The target is a DRBM domain-containing protein from Rhizoctonia solani.

Target sequence: MARRYTLFVGTRDDYNDYNWLEAIETWAQRSRHKLEWMVDKSEDKYTARISIDGNLVSHVIGTGNNLRSARIKLIQELDRSEPAILTI

Starting nanobody, numbered sequentially along the chain: QVQLVETGGGLVQAGGSLRLSCAASGSTSNILAMGWFRQAPGKEREFVATITTGGGRTYYADSVKGRFTISRDNGKNMVYLQMHSLKPEDTAIYYCAAEAWDPSNPSRLVNYWGQGTQVTVSS

Predicted complex (target, then binder):
């Protein structure tokens, strides 16, 4: 059985400045997963979703005021998802 | 192997209500979430709503928030989309979707899709 992979490493002070994009890319490389990003803009809001190995993860989304913040929020939601989506 | 069957589509006047149902059958124990997507003519398929099998957490597209409600039954194999205050812009084919672990490769996700049900909202 696959087990949870946790992206965040650090103290509470590190969380907001953590390189979330690098962390998920590292996970994908180590676990041989292929990531595809989808970001939509509606009015002043960006909504990010992700496909892993061609399969959309529709129940986890990220929103933000720009492309980068929406993607970061999505990654944070993936990292704490239950059941775990990021595994090894 | 999961099969999804949508029902409940039809023609409705603007401001009206409609309830879509999705029945899942087959290897349903691996399902993590079920939800709805829609596709209007000439547009890409877009996310509408999803509900997780654990905890029953829901997520909605901004365009439907406050008007649509996703729910599931106690048996966990039926998912519903209750639609209120329908607008002509809601006209689309609505697809049920399931996200599941691949039973042949449990570290991998797989999506399943229904054939879709037409919702038409007249002005």
């Amino acid at each position: 059985m696959a087990r949870r992979y946790t992206l965040f490493v650090g103290t509470r002070d590190d969380y907001n400045d953590y390189n979330w994009l690098e962390a998920i890319e590292t996970w994908a490389q180590r676990s041989r997963h292929k990531l595809e990003w989808m970001v939509d803009k509606s009015e002043d809001k960006y909504t990010a979703r992700i496909s892993i190995d061609g399969n959309l993860v529709s129940h986890v989304i990220g929103t933000g005021n720009n492309l980068r913040s929406a993607r970061i929020k999505l990654i944070q939601e993936l990292d704490r998802s239950e059941p775990a989506i990021l595994t090894i | 192997q999961v099969q999804l069957v949508e029902t409940g589509g039809g023609l409705v006047q603007a401001g009206g209500s409609l309830r879509l149902s999705c029945a899942a059958s087959g290897s349903t124990s691996n399902i993590l979430a079920m939800g709805w997507f829609r596709q209007a003519p000439g547009k890409e398929r877009e996310f509408v709503a999803t509900i997780t099998t654990g905890g029953g957490r829901t997520y909605y597209a901004d365009s439907v928030k406050g008007r649509f409600t996703i729910s599931r039954d106690n048996g966990k194999n039926m998912v519903y989309l209750q639609m209120h205050s329908l607008k002509p812009e809601d006209t689309a084919i609505y697809y049920c979707a399931a996200e599941a672990w691949d039973p042949s490769n449990p570290s991998r996700l797989v999506n399943y899709w229904g054939q879709g049900t037409q919702v038409t909202v007249s002005s």

All structures and binding outcomes described here are computed predictions, and none has been measured.

## Step 1: Val110Thr and Asn111Tyr

With Val110Thr and Asn111Tyr in the binder's CDR3, predicted affinity falls. Val110 only grazes target Asn55, whereas Asn111 lies against target Asn55 and Leu56 and hydrogen-bonds to both. The variant has no reliable pose to inspect. Losing the asparagine is the likelier cause, though the pair cannot be separated here. The starting design remains the running best.

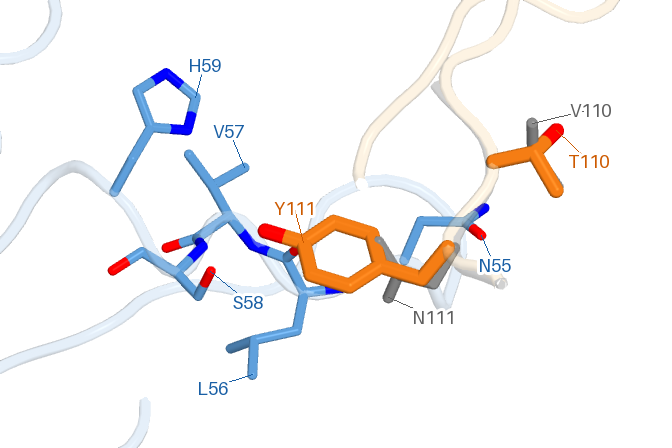
Val110Thr and Asn111Tyr overlaid on the earlier pose, with old side chains gray, new ones orange and target Asn55 to His59 blue. Throughout, dashed lines are the polar contacts of just the one model drawn; the discussion ignores those that don't recur across predictions.

## Step 2: Gly54Arg

Predicted affinity rises with Gly54Arg in CDR2. Neither residue makes a lasting target contact, and the one new hydrogen bond lies elsewhere, between binder Arg108 and the backbone of target Ser31. The contacts do not really explain the gain. Arg54 is carried forward.

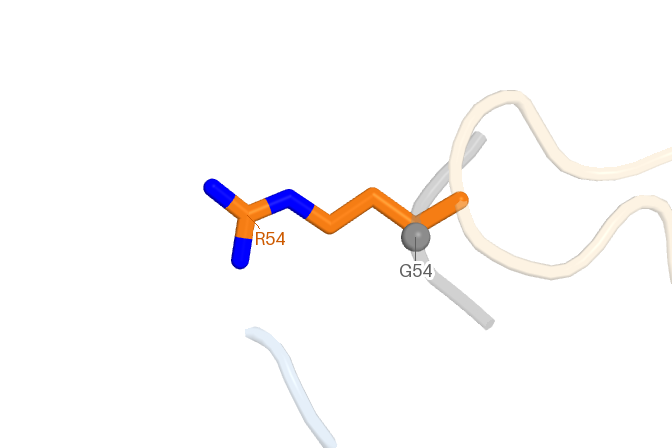
Gly54Arg, with no target residue near enough to draw.

## Step 3: Glu99Phe and Arg108Val

Glu99Phe and Arg108Val, both in CDR3, make predicted affinity fall sharply. In the running best, Glu99 hydrogen-bonds to target Ser58 and His59, while Arg108 forms a salt bridge with target Asp53 and hydrogen-bonds along Ser31 to His33. Hydrophobic side chains cannot make these bonds, which may be why the variant finds no convincing placement. Both mutations are dropped.

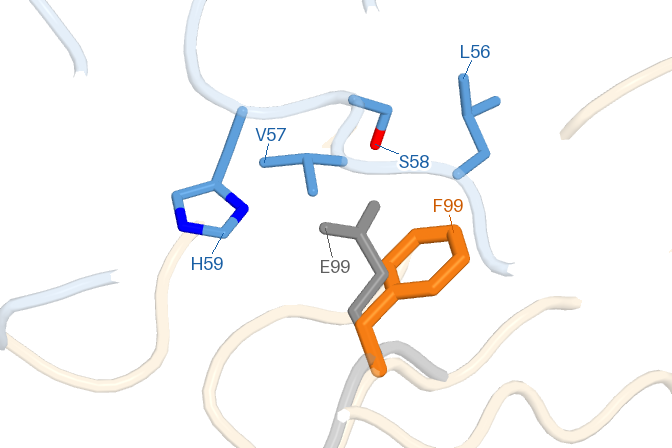
Glu99Phe overlaid on the earlier pose beside target Leu56 to His59.

## Step 4: Tyr59His

Tyr59His in CDR2 makes predicted affinity rise sharply. The tyrosine rests against the target's own His59; the new histidine keeps that contact and also reaches target Ile61. Binder Arg57 and Glu99 both gain hydrogen bonds to the backbone of target His59, suggesting that the smaller ring lets this loop seat more closely. This becomes the running best.

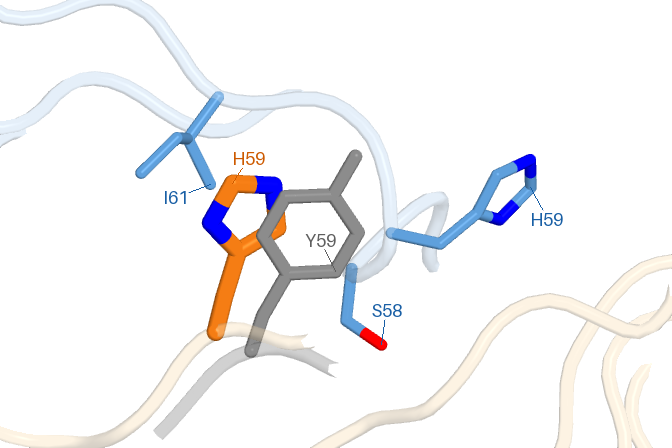
Binder Tyr59His with target Ser58, His59 and Ile61.

## Step 5: Asn111Arg

After Asn111Arg in CDR3, predicted affinity falls steeply. Asn111 bonds through its backbone to target Asn55 and through its side chain to the backbone of target Leu56. Arginine is probably too long to reproduce that close fit, and no dependable pose emerges. Asn111 stays.

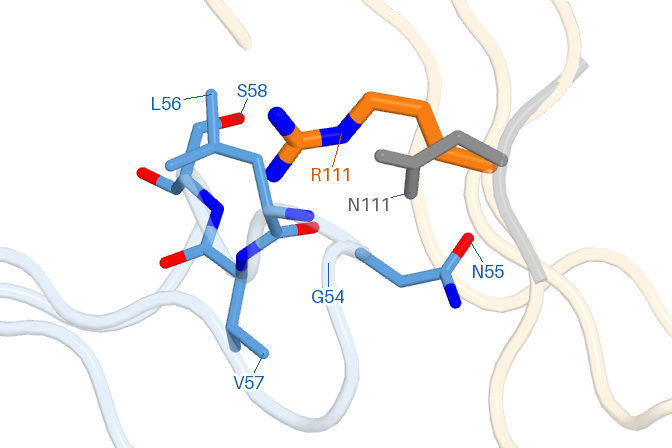
Asn111Arg superimposed on the earlier pose near target Gly54 to Ser58.

## Step 6: Glu99Leu and Arg108Ser

The CDR3 pair Glu99Leu and Arg108Ser brings a large fall in predicted affinity. Leucine cannot replace the glutamate's hydrogen bonds to target Ser58 and His59, and serine lacks the charge to pair with target Asp53. Either loss could matter, and the modelled complex is too uncertain to say more. The running best is unchanged.

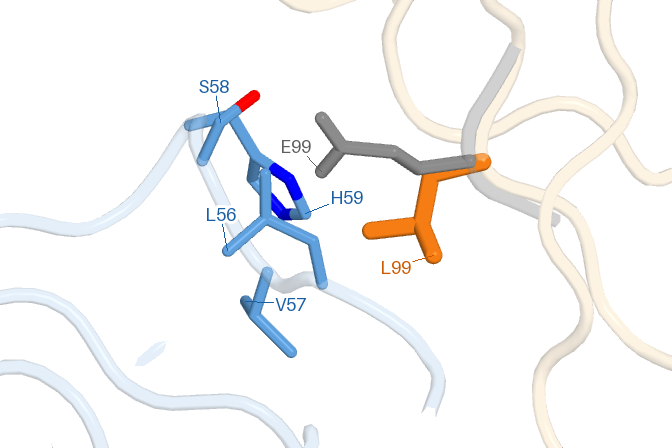
Glu99Leu placed on the earlier pose with target Leu56 to His59.

## Step 7: Arg57Tyr and Ser107Glu

When Arg57Tyr in CDR2 is combined with Ser107Glu in CDR3, predicted affinity falls a long way. Tyr57 loses the arginine's hydrogen bond to the backbone of target His59 and finds no stable substitute. Glu107, like the serine, only brushes target Ala2, His33 and Thr87, while binder Phe37 gains contact with target Ser58. These modest changes leave the size of the fall unexplained, and neither mutation is kept.

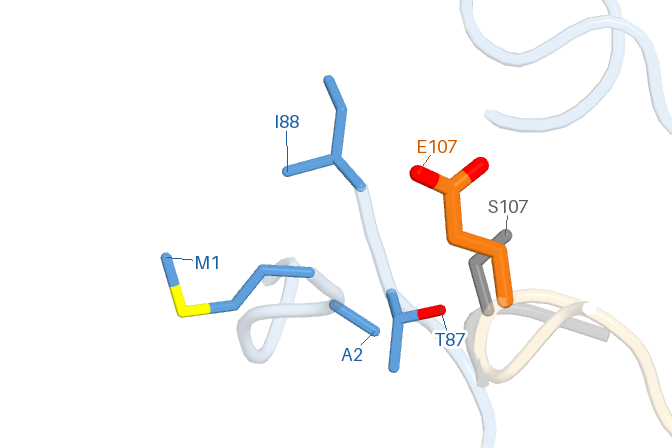
Ser107Glu near target Met1, Ala2, Thr87 and Ile88.

## Step 8: Arg57Lys

Arg57Lys in CDR2 leaves predicted affinity about the same. Lysine keeps the positive charge but loses the hydrogen bond to the backbone of target His59, as does binder Glu99. Those bonds therefore look dispensable, so the previous fall may instead reflect altered charge or the tyrosine's bulk. The running best retains Arg57.

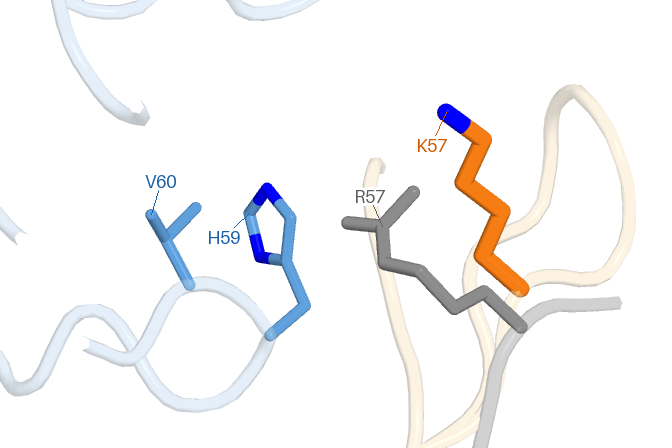
Arg57Lys beside target His59 and Val60.

## Step 9: Glu99Tyr

With Glu99Tyr alone in CDR3, predicted affinity falls heavily. The glutamate fits against target Val57 and Ser58 and bonds to both the backbone and side chains of Ser58 and His59. A bulky, neutral phenol seems unable to stand in for that carboxylate, and the variant cannot be placed with confidence. Glu99 stays, and it evidently matters even with binder Arg108 intact.

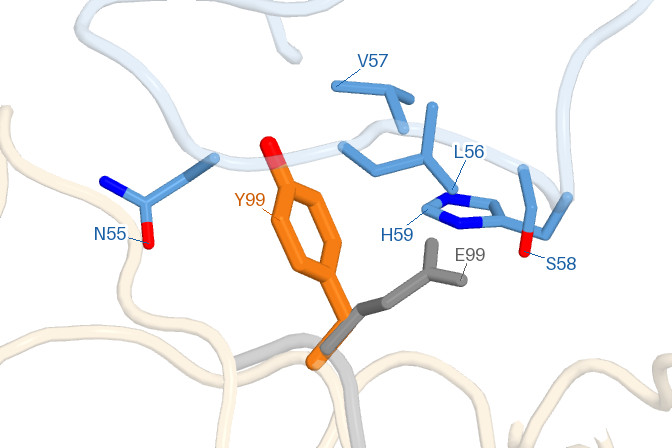
Glu99Tyr overlaid on the earlier pose alongside target Asn55 to His59.

## Step 10: Leu109Tyr

Predicted affinity falls with Leu109Tyr in CDR3. The tyrosine preserves the backbone hydrogen bond to target Asn55, adds packing against target Val57, His59 and Ile85, and bonds to that histidine. However, binder Glu99 loses its bond to the target His59 backbone, and binder Arg108 loses its bonds to target Arg32 and His33. The larger ring may win its contacts by disturbing its neighbours. Leu109 is retained.

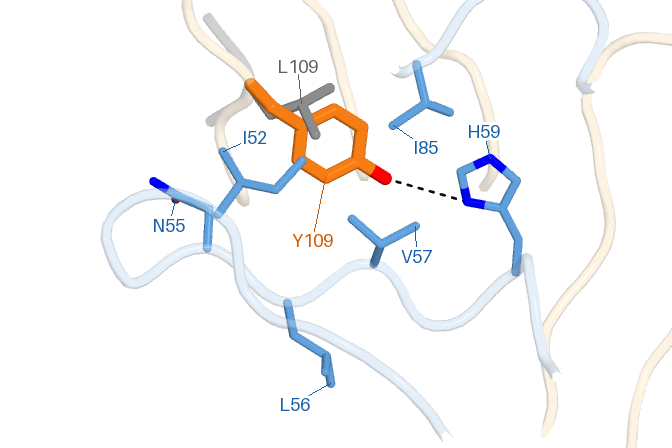
Leu109Tyr among target Asn55, Val57, His59 and Ile85.

## Step 11: Asn111Leu

Asn111Leu in CDR3 produces a steep fall in predicted affinity. Leucine is near asparagine in size but has no side-chain amide to bond with the backbone of target Leu56, and the variant has no trustworthy pose. Taken with the tyrosine and arginine variants, this suggests a site that needs both compactness and hydrogen bonding. The mutation is discarded.

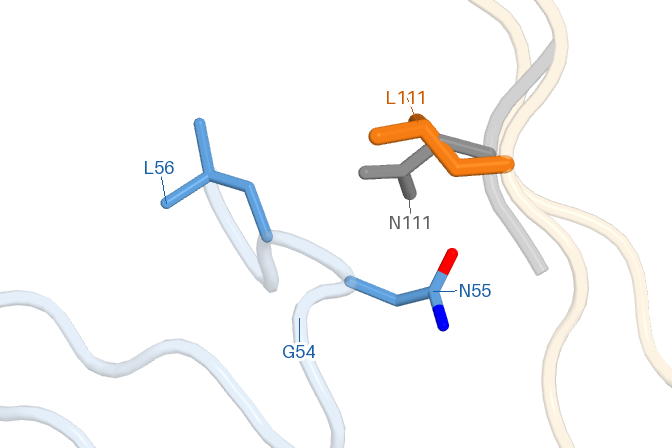
Asn111Leu laid over the earlier pose by target Gly54, Asn55 and Leu56.

## Step 12: Thr50Val and Asn105Asp

With Thr50Val in CDR2 and Asn105Asp in CDR3, predicted affinity rises. Val50 sits against target His59 as threonine does, and position 105 has no persistent contact in either form. Binder His59 gains a hydrogen bond to the backbone of target His59, while binder Arg57 loses its own. Exchanging a hydroxyl for a methyl may suit packing against the target's ring, but neither mutation is tested alone. Both enter the running best.

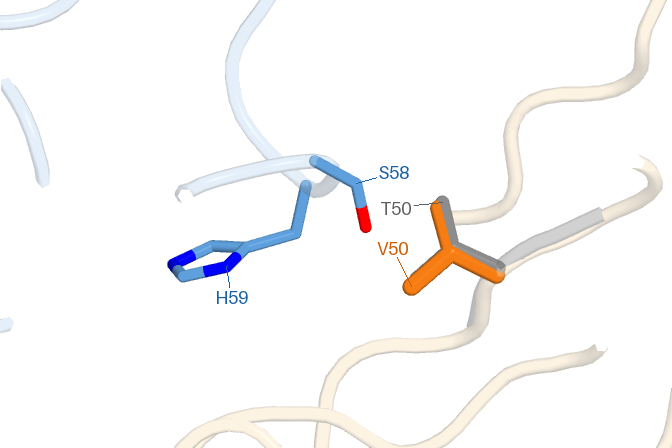
Thr50Val next to target Ser58 and His59.

## Step 13: Arg54Asn and His59Tyr

Predicted affinity falls sharply with the CDR2 mutations Arg54Asn and His59Tyr. Arg54 skims target Glu82 and Pro83, and Asn54 skims only Pro83. Tyr59 gives up the hydrogen bond to the target His59 backbone and the snug packing, keeping just glancing contact with target Arg49 and Ile61. Step 4 points to this reversal as the likelier cause, although Asn54 may contribute. Neither is carried forward.

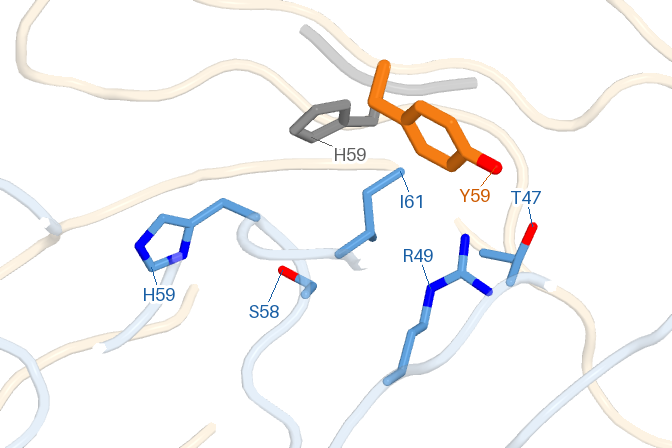
Binder His59Tyr with target Arg49, Ser58, His59 and Ile61.

## Step 14: Glu99Asp

Glu99Asp shortens a CDR3 side chain by one methylene, and predicted affinity falls greatly. Aspartate still hydrogen-bonds to target Ser58 and His59, but its packing shifts from Val57 toward His59. Binder His59 loses its hold on target His59, and contact with target Ser58 passes from binder Phe47 to Phe37. The shorter acid apparently reaches its partners only by shifting the surrounding interface. Glu99 remains.

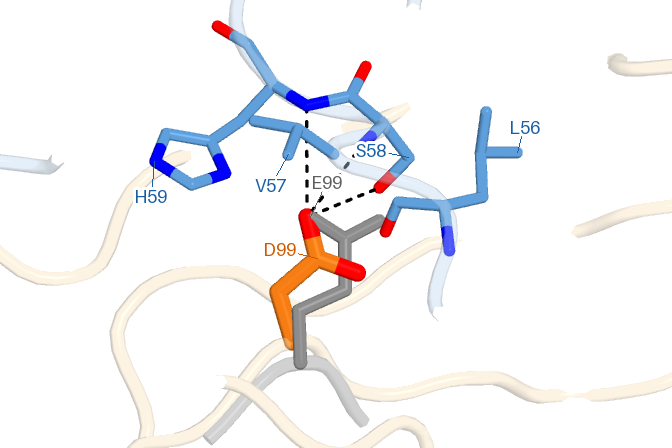
Glu99Asp beside target Leu56, Val57, Ser58 and His59.

## Step 15: Trp101Arg

Predicted affinity holds roughly steady with Trp101Arg in CDR3. Tryptophan leans on target Ile85, whereas arginine hydrogen-bonds to target Thr87 and the backbones of Ala84 and Ile85. Binder Arg54 also gains a salt bridge to target Glu82 and packing against Pro83. The new contacts seem to offset the lost hydrophobic one, and the running best keeps Trp101.

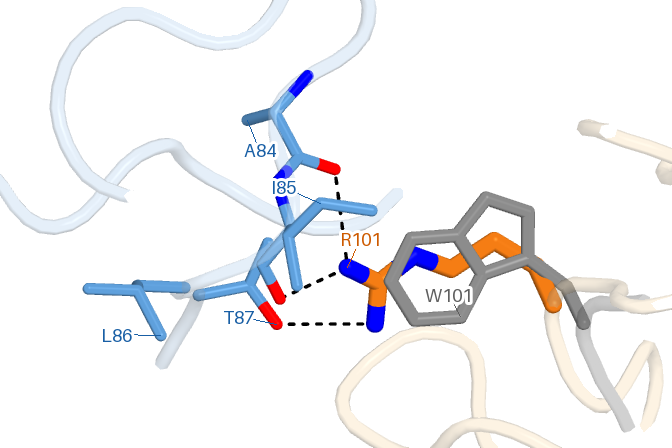
Trp101Arg alongside target Ala84 to Thr87.

## Step 16: Val50Asp

Val50Asp in CDR2 causes a large fall in predicted affinity. Valine lies against target His59, while the aspartate variant has no reliable placement. Since neutral threonine and valine both fit, the likely penalty is burying a charge in a packed site. Val50 stays.

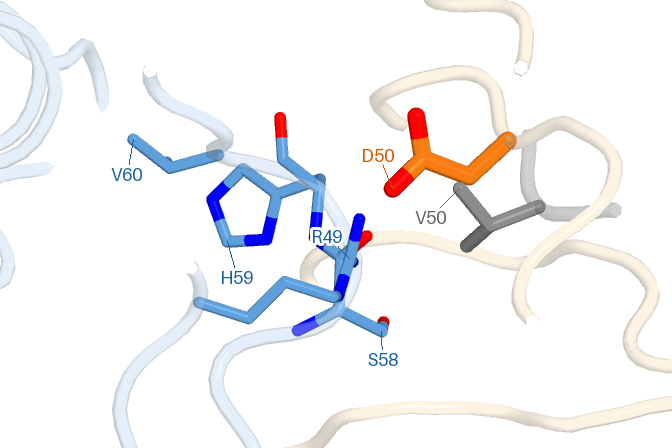
Val50Asp overlaid on the earlier pose near target Arg49, Ser58, His59 and Val60.

## The final design and what the predictions favor

The overall best is the design from step 12, carrying Thr50Val, Gly54Arg, Tyr59His and Asn105Asp. Its predicted affinity is far above that of the start, and its interface is modelled with confidence.

Final sequence: QVQLVETGGGLVQAGGSLRLSCAASGSTSNILAMGWFRQAPGKEREFVAVITTRGGRTHYADSVKGRFTISRDNGKNMVYLQMHSLKPEDTAIYYCAAEAWDPSDPSRLVNYWGQGTQVTVSS

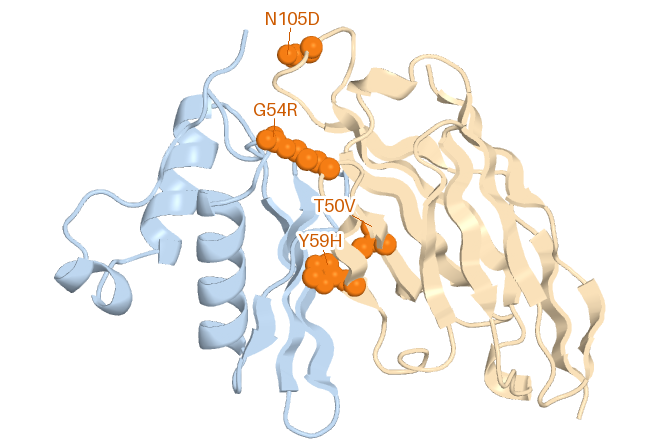
The whole final complex, with the target pale blue, the binder pale orange and side chains that differ from the start as orange spheres.

The predictions favor a binder that fits closely around the target loop from Asn55 to Ile61. They call for glutamate at binder position 99, apparently for both its carboxylate and its reach to target Ser58 and His59, and a compact asparagine at 111 against target Asn55 and Leu56. Histidine is favored over tyrosine at binder position 59, with a small neutral side chain at 50 and leucine rather than tyrosine at 109.

At the edges, binder Arg108 pairs with target Asp53 and seems worth keeping, though it is never mutated alone. Arginine is favored over glycine at 54 for unclear reasons, position 57 accepts arginine or lysine, and 101 accepts tryptophan or arginine. The predictions argue against aromatic, hydrophobic or shortened side chains at 99, bulky or nonpolar ones at 111, an acid at 50, and added contacts that come at the expense of the existing hydrogen bonds.